Q: The target is an archaeal HAD family hydrolase: MGRIEVVSFDMEGTLVDPGFSNLIWEEDIPRLYAEQRGIGLGAARERVLGEYTEVGEDRPEWYDVDYWFRRLGLPGDWRELLERRRDACRAYPEARGVLERLRDRHVLIVTSNTIREFLEVQLGDLDEFFAHVFSAPSDFGEVKKSTGFYLRICRMTGTAPTAMAHVGDHPRFDYEAPRQLGIEAFLLSRSGKDEGDHVVQDLREFERRLEMLEDPADR

The starting nanobody is: QVQLQESGGGLVQAGGSLRLSCAASGITFRNNIIAWYRQTPGKQRERIAIILARGYTNYVDSVKGRFTISRDDAKNTMYLQMNSLIPEDTAVYYCNLIHFGKYGVDEFWGRGTQVTVSS

Structure prediction before any mutation:
Amino acid sequence: MGRIEVVSFDMEGTLVDPGFSNLIWEEDIPRLYAEQRGIGLGAARERVLGEYTEVGEDRPEWYDVDYWFRRLGLPGDWRELLERRRDACRAYPEARGVLERLRDRHVLIVTSNTIREFLEVQLGDLDEFFAHVFSAPSDFGEVKKSTGFYLRICRMTGTAPTAMAHVGDHPRFDYEAPRQLGIEAFLLSRSGKDEGDHVVQDLREFERRLEMLEDPADR
Amino acid sequence: QVQLQESGGGLVQAGGSLRLSCAASGITFRNNIIAWYRQTPGKQRERIAIILARGYTNYVDSVKGRFTISRDDAKNTMYLQMNSLIPEDTAVYYCNLIHFGKYGVDEFWGRGTQVTVSS
């Protein structure tokens, strides 16, 4: 292997689009709420999304589907809801091809802010590429992918931070946090809005940037 | 109840080989991180080898090239092949499993097996 031994990927916005999660949180849960309360779907959606905003993404409860079922008074098993939406999972077009080429020279892992049950459904056929899948909330009870999260991953995998690369779409948690350890971090900006030396627009550009790290003459 | 049982330790002459085994019950190796540690008296345990799915392994420099970690998920057993042993390899060797469960991460240890390398 060259300098980079392990390549870490974010899940939503990087490998798969967020459609599956959006359907669960923004359509299905509101629909259950509407049915439970006997109100219209529009009113239910407004109320449920407002409840999400009141809690906010900085609290551990944000990820906790059991908490939301209790708070909203919803019946049934939310795991069955995830299974019914399995066909809504969509990998980005270039993801499989990039993973196929990278696995020959690198060990591939997933590092994500979502719970393991979501990851298991979203991975689908992509699961075969990864040596391990890490969930910040499910594995470590962490709100975000902090610098401490990446340090723990490096320790658990026996990988020096400078031998790891990471790509994801969040400036703080996929770029700034891993970079503090010397991880080769790339910010994925599919919109093209962000600019900078470590910004890539898709996973093919990320792959090309990794190749450049192993051949400095092409810089 | 999770139990890890090491076997294969013993006395060996320098330059010799040993193969350690770690059998798990109450839990499987699949989807978990599995490692060998060793400890000499008065020192902290040192992780010497780690294995993940898809053949990813990593070793500390002092054993790289001499030790090989492997796993047999069907037998729920992990192995450490130790070649070209030197007296500095004398230690208690422990099987370690980090379980990624529903409610977080749990760490399990075997009881350890003594390896003694004579000059």

A: All structures and binding effects here are computed predictions, not laboratory measurements.

Q: Numbering each chain sequentially, what does Arg54Lys + Gly104Val do to the nanobody?

A: The mutant ranks far lower and has no reliable bound pose. Originally, Arg54 in CDR2 hydrogen-bonds to the backbone of target Glu128, while Gly104 in CDR3 makes a backbone hydrogen bond with target Ser138. Valine may restrict that loop, but the two edits cannot be separated here.

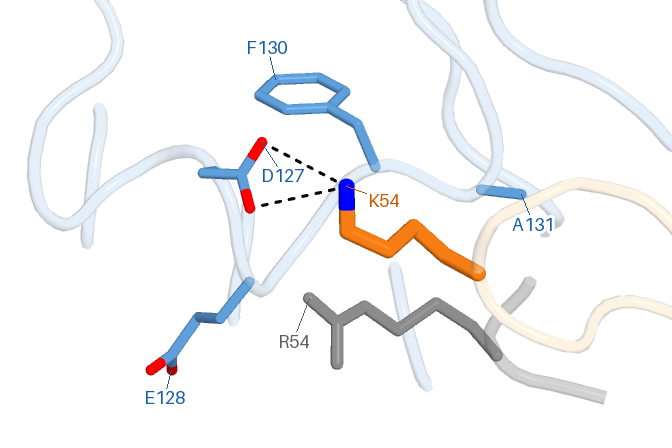
Arg54Lys, with the old side chain gray, the new one orange, and target Asp127, Glu128, Phe130 and Ala131 blue. Each close-up shows one of several predicted models, with close polar atoms joined by dashes; only those that persist from model to model count as bonds in the text.

Q: What about Asn31Gly + Tyr56Asp?

A: This pair is predicted to be severely damaging, leaving the binder's placement uncertain. Asn31 in CDR1 only grazes target His132, whereas Tyr56 in CDR2 lies against target Val6, Val107 and Thr157 and hydrogen-bonds to Thr157 and Thr159. Putting a carboxylate beside those valines is a plausible cause.

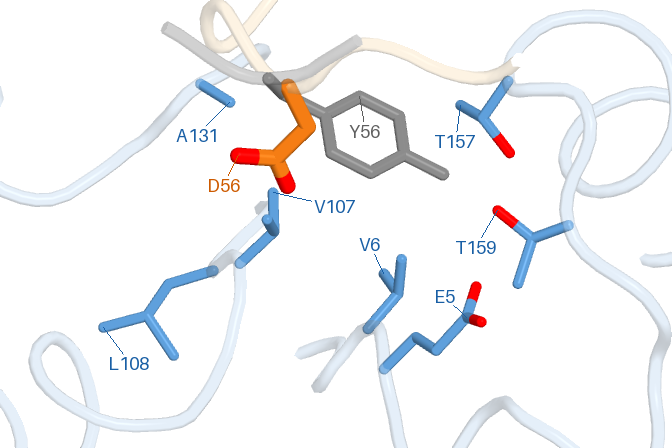
Tyr56Asp laid onto the earlier pose, near target Val6, Val107, Thr157 and Thr159.

Q: How does Lys102Gln fare?

A: It ranks about level, so the starting design remains the template. Glutamine removes a CDR3 positive charge near target Arg79 and rests against target Glu117. Easing that repulsion brings no evident gain, perhaps because water already screens it.

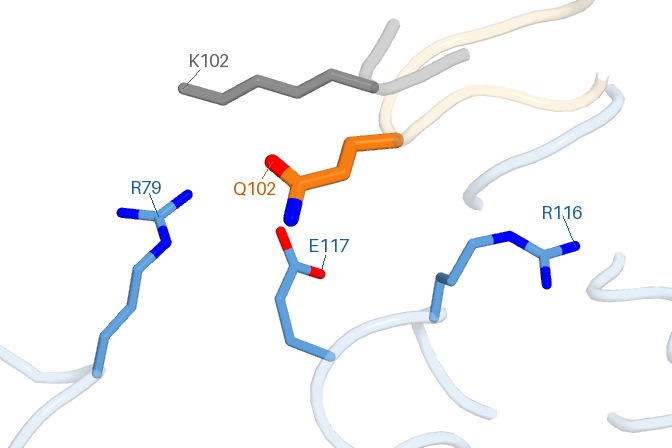
Lys102Gln beside target Arg79, Arg116 and Glu117.

Q: And its neighbor, Gly101Thr?

A: That mutant ranks much lower, with no dependable pose. Gly101 hardly meets target Ser138, so contacts do not explain the drop. CDR3 may need a backbone shape that glycine adopts easily and branched threonine does not.

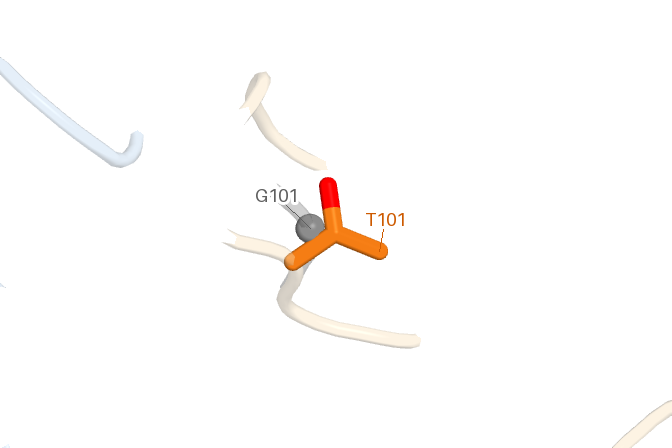
Close-up of Gly101Thr in the binder.

Q: What happens with Asn58Arg?

A: It is predicted to be advantageous and becomes the template. This CDR2 position keeps its hydrogen bond to the backbone of target Gly158, and the longer, positive side chain adds a salt bridge to target Glu5, the likely source of the gain. Binder Tyr56 also shifts, trading contacts with target Val6 and Thr157 for Ala131 and the Phe129 backbone.

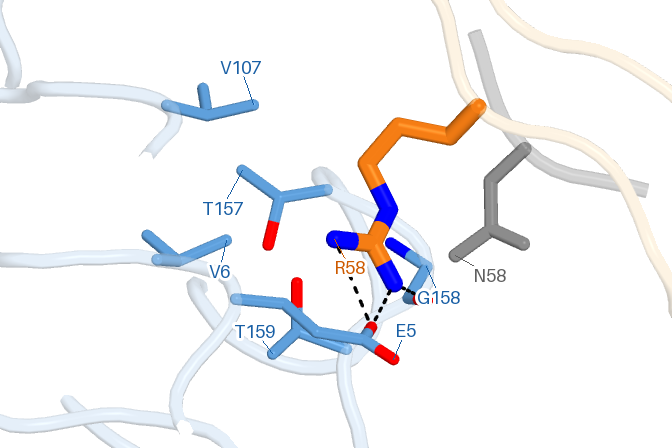
Asn58Arg with target Glu5, Thr157, Gly158 and Thr159.

Q: On that template, what does Phe100Tyr do?

A: The prediction is heavy damage, and no convincing complex forms. Phe100 in CDR3 nestles among target His132, Phe134, Asp139 and Met156. Tyrosine adds only a hydroxyl, which suggests that this partly nonpolar site lacks either room or a well-placed hydrogen-bond partner for it.

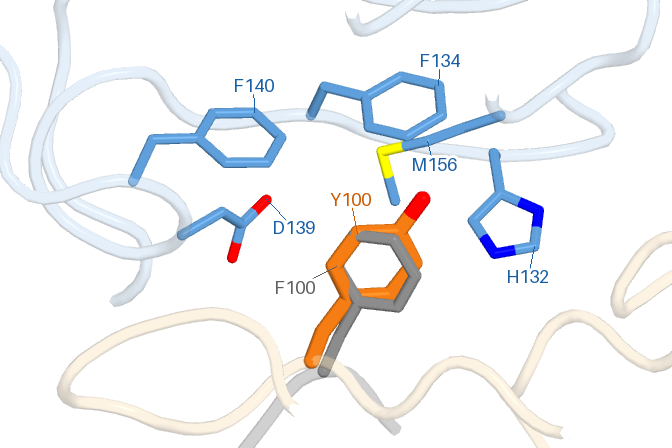
Phe100Tyr among target His132, Phe134, Asp139, Phe140 and Met156.

Q: How does Arg58Trp compare?

A: It ranks lower, and arginine stays. Tryptophan lies against target Gly158 and keeps the hydrogen bond there, but cannot form the salt bridge to target Glu5. Binder Ala53 also loses its backbone bond to target Ala131. Bulk seems a poor substitute for charge.

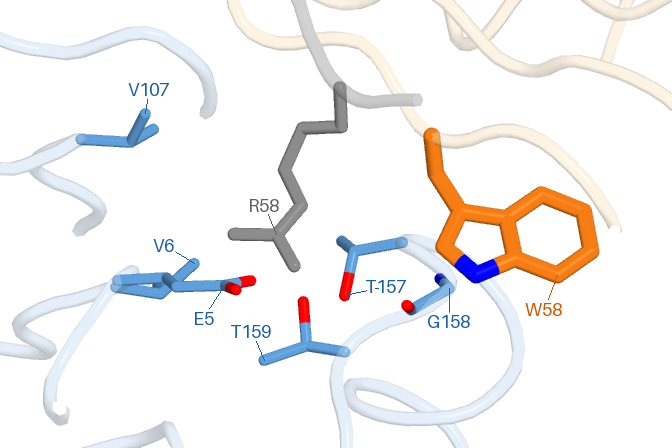
Arg58Trp near target Glu5, Thr157 and Gly158.

Q: What comes of Asn31Gly + Ile50Leu?

A: The mutant ranks higher, and both edits enter the template. Position 31 still skims target His132, and position 50 in CDR2 still sits against target Thr157. Elsewhere, binder Arg54 and Val105 gain hydrogen bonds to the backbones of target Phe130 and Asp139, respectively, while binder Tyr56 loses its bond to target Phe129. The interface may settle differently, but neither edit can be credited alone. Since Gly31 is acceptable here, Tyr56Asp looks the likelier cause of their earlier joint drop.

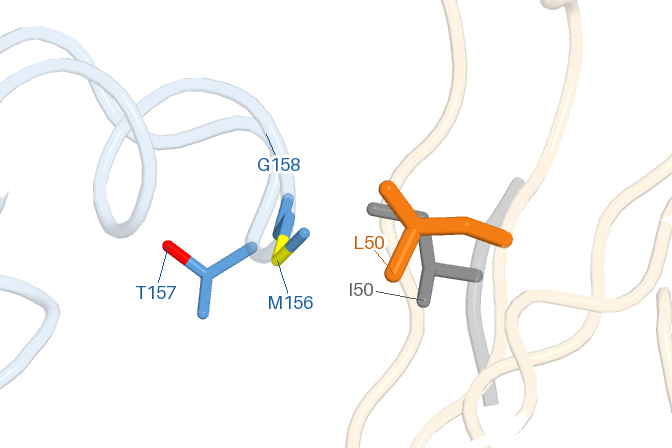
Ile50Leu beside target Met156, Thr157 and Gly158.

Q: What does Arg54Lys do by itself?

A: It is predicted to be tolerated, leaving the template unchanged. Arginine forms a salt bridge with target Asp127 and bonds to the target backbone at Asp127, Glu128 and Phe130. Lysine keeps the Phe130 bond and lies along Glu128 and Ala131, which apparently suffices beside this acidic stretch. That points toward Gly104Val as the problem in the first mutant.

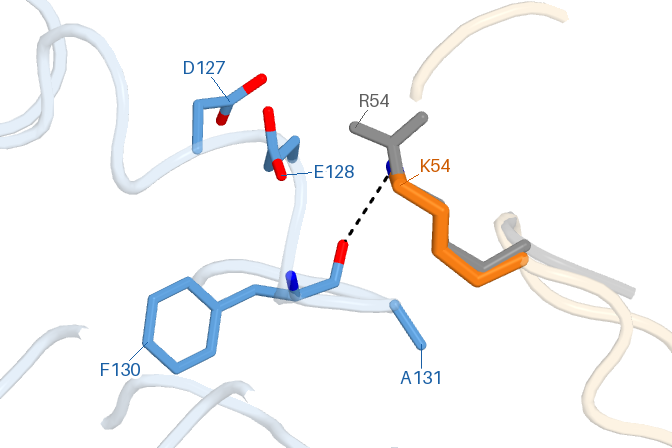
Arg54Lys near target Asp127, Glu128, Phe130 and Ala131.

Q: And Val105Leu, in CDR3?

A: Leucine is predicted to be damaging and is not kept. It touches target Asp139 and Phe140, as valine does, and also reaches Met156, but the backbone hydrogen bond to Asp139 disappears. The larger side chain may push the loop out of alignment.

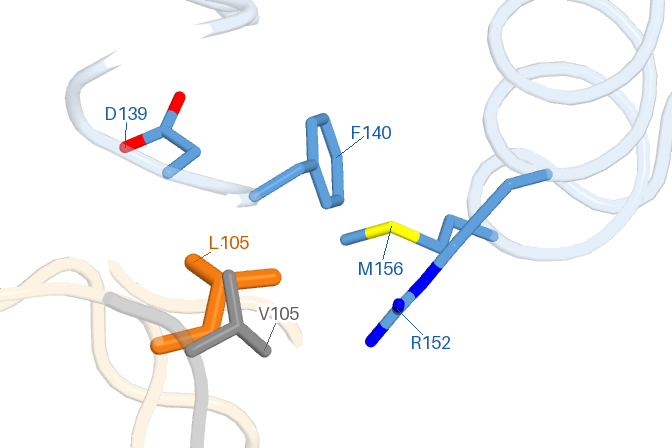
Val105Leu with target Asp139, Phe140, Arg152 and Met156.

Q: Where does Arg54Lys + Arg58Asn land?

A: It ranks lower than the template. Lys54 retains the salt bridge to target Asp127, while Asn58 keeps the bond to target Gly158 but gives up the bridge to Glu5. Binder Ala53 loses its hold on target Ala131 too. Because Arg54Lys alone is neutral on this template, losing Arg58 probably accounts for the decline.

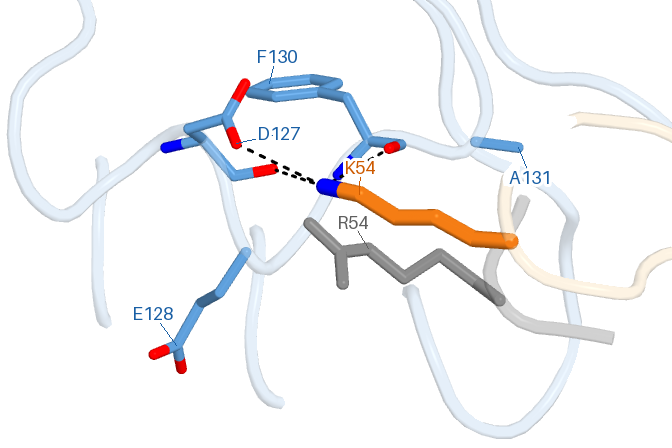
The Arg54Lys edit of this pair, with target Asp127, Glu128, Phe130 and Ala131.

Q: What is the effect of Tyr56Gly?

A: The ranking is essentially unchanged, and the template keeps tyrosine. Its ring rests on target Val107 and Ala131, which glycine scarcely reaches. Binder Arg54 moves its contacts from target Glu128 to Ala131, gaining a backbone bond that may compensate. The ring thus appears dispensable here, so any earlier harm from aspartate may reflect the added charge.

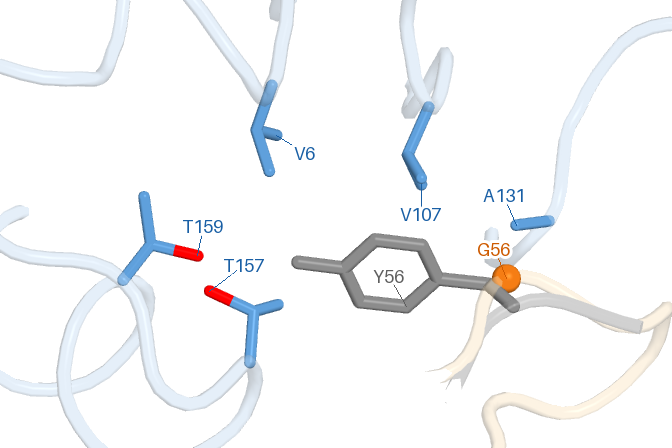
Tyr56Gly near target Val6, Val107, Ala131 and Thr157.

Q: How about Phe100Lys + Gly104Tyr?

A: This mutant ranks far lower and cannot be placed with confidence. Lysine puts a charge where the phenyl ring meets target His132, Phe134 and Asp139. Tyrosine adds bulk where glycine just brushes target Ser138 and Asp139. Either could disrupt the fit of CDR3.

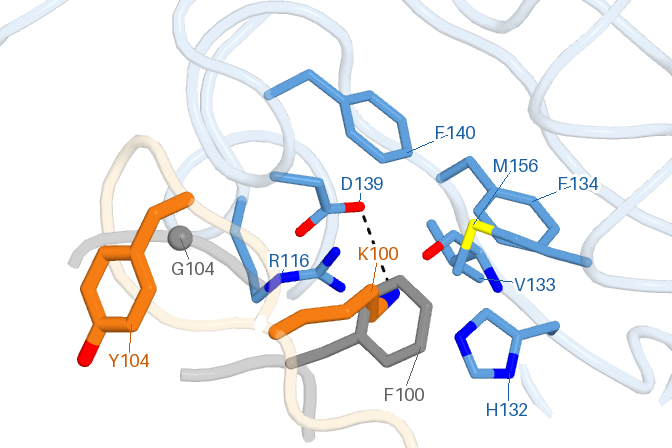
Phe100Lys + Gly104Tyr with target His132, Phe134, Asp139 and Met156.

Q: What does Arg54Phe + Arg58Gln give?

A: The combination is predicted to be strongly damaging, with no trustworthy pose. It removes the positive charges that pair with target Asp127 and Glu5, and phenylalanine's side chain cannot donate hydrogen bonds to the target backbone. Losing both polar anchors may explain the fall, though each edit's share is unknown.

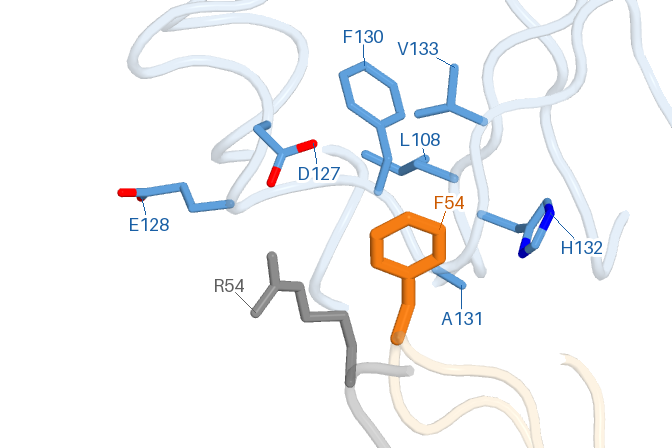
Arg54Phe laid onto the earlier pose, near target Asp127, Glu128, Phe130 and Ala131.

Q: How does Ile98Leu turn out?

A: It ranks higher and becomes the template. Both side chains at this CDR3 position lean on target Met156, so the contacts do not account for the gain. Moving the branch farther from the backbone may give a better nonpolar fit.

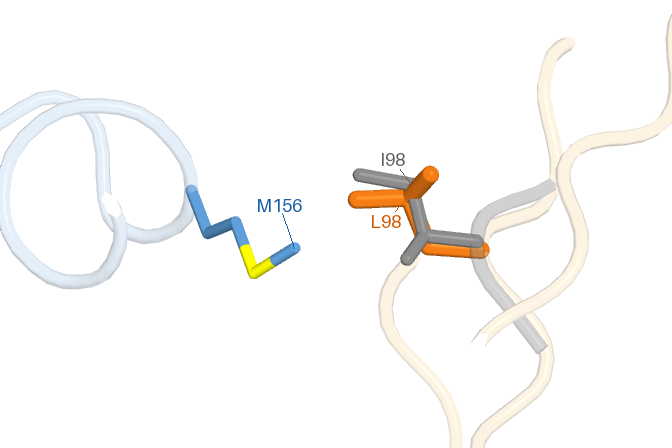
Ile98Leu beside target Met156.

Q: With Leu98 in place, what does Arg54Lys do?

A: Again it is predicted to be tolerated, without displacing arginine. Lysine preserves the packing against target Glu128 and Ala131 but drops the hydrogen bonds to the Asp127 and Glu128 backbones. Those particular bonds seem to matter little.

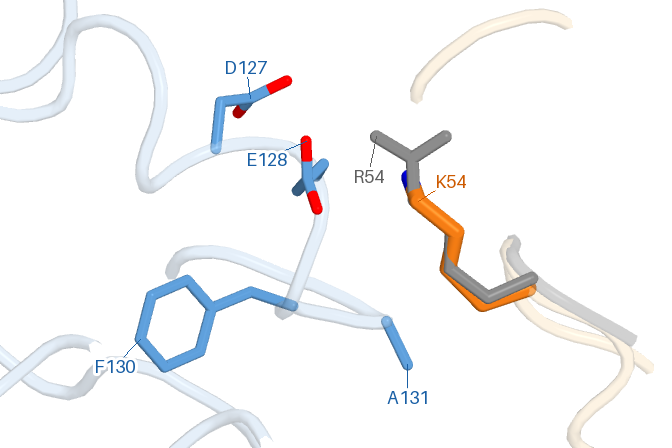
Arg54Lys alongside target Asp127, Glu128, Phe130 and Ala131.

Q: And Lys102Gln on this template?

A: It makes no clear difference to the ranking, so lysine stays. As before, glutamine exchanges a like-charge approach to target Arg79 for contact with target Glu117, suggesting that the repulsion is weak.

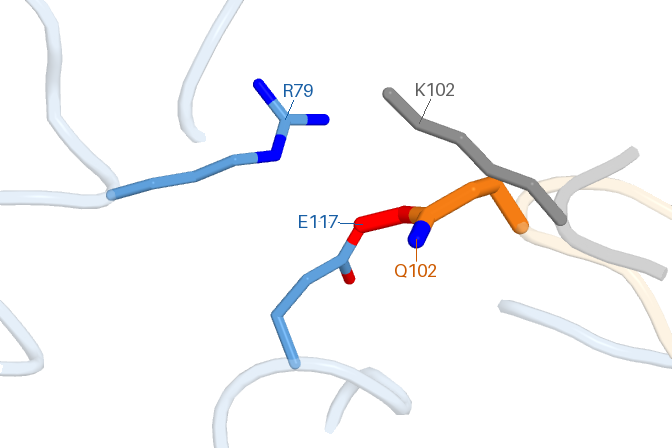
Lys102Gln with target Arg79 and Glu117.

Q: What about Tyr103Phe?

A: The mutant ranks about the same and is not carried forward. Either ring at this CDR3 position makes only glancing contact with target Ser138, so the hydroxyl appears to contribute little.

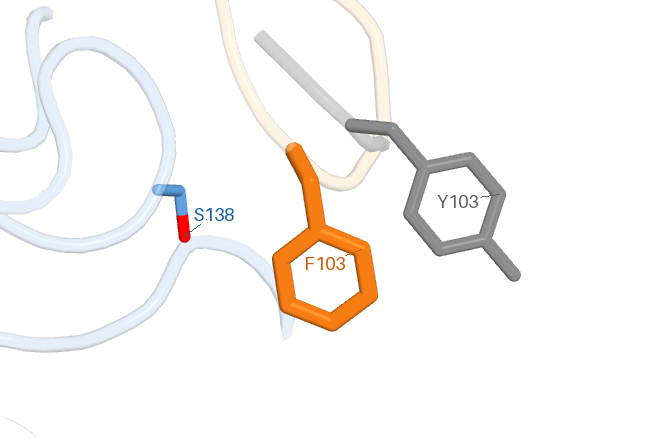
Tyr103Phe near target Ser138.

Q: Which design is best overall?

A: The template carrying Asn31Gly + Ile50Leu + Asn58Arg + Ile98Leu ranks far higher than the start and has a confidently predicted interface. Its sequence is: QVQLQESGGGLVQAGGSLRLSCAASGITFRGNIIAWYRQTPGKQRERIALILARGYTRYVDSVKGRFTISRDDAKNTMYLQMNSLIPEDTAVYYCNLLHFGKYGVDEFWGRGTQVTVSS

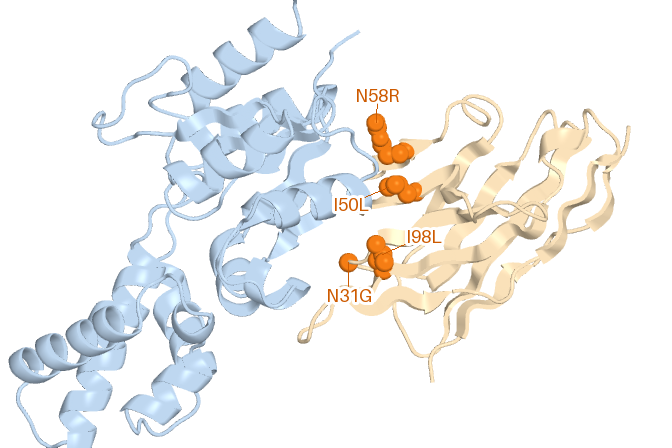
The final complex, with the target pale blue, the binder pale orange and side chains that differ from the start as orange spheres.

Q: What does this target want from a binder?

A: The predictions favor a closely fitted nonpolar center: binder Phe100 against target His132, Phe134 and Met156, binder Leu98 against that same methionine, and binder Val105 against target Phe140, with its backbone bonded to Asp139. Binder Leu50, against target Thr157, is favored together with Gly31 in CDR1. Around this center, they favor long positive side chains: Arg58 reaching target Glu5, and arginine or lysine at binder position 54 beside target Asp127 and Glu128.

On the binder, glycine at 56, glutamine at 102 and phenylalanine at 103 are predicted to be tolerated. The predictions argue against a hydroxyl on Phe100, leucine at 105, losing the charge at 58 and threonine in place of Gly101. On the weaker evidence of paired edits, they also disfavor aspartate at 56 and bulky replacements for Gly104.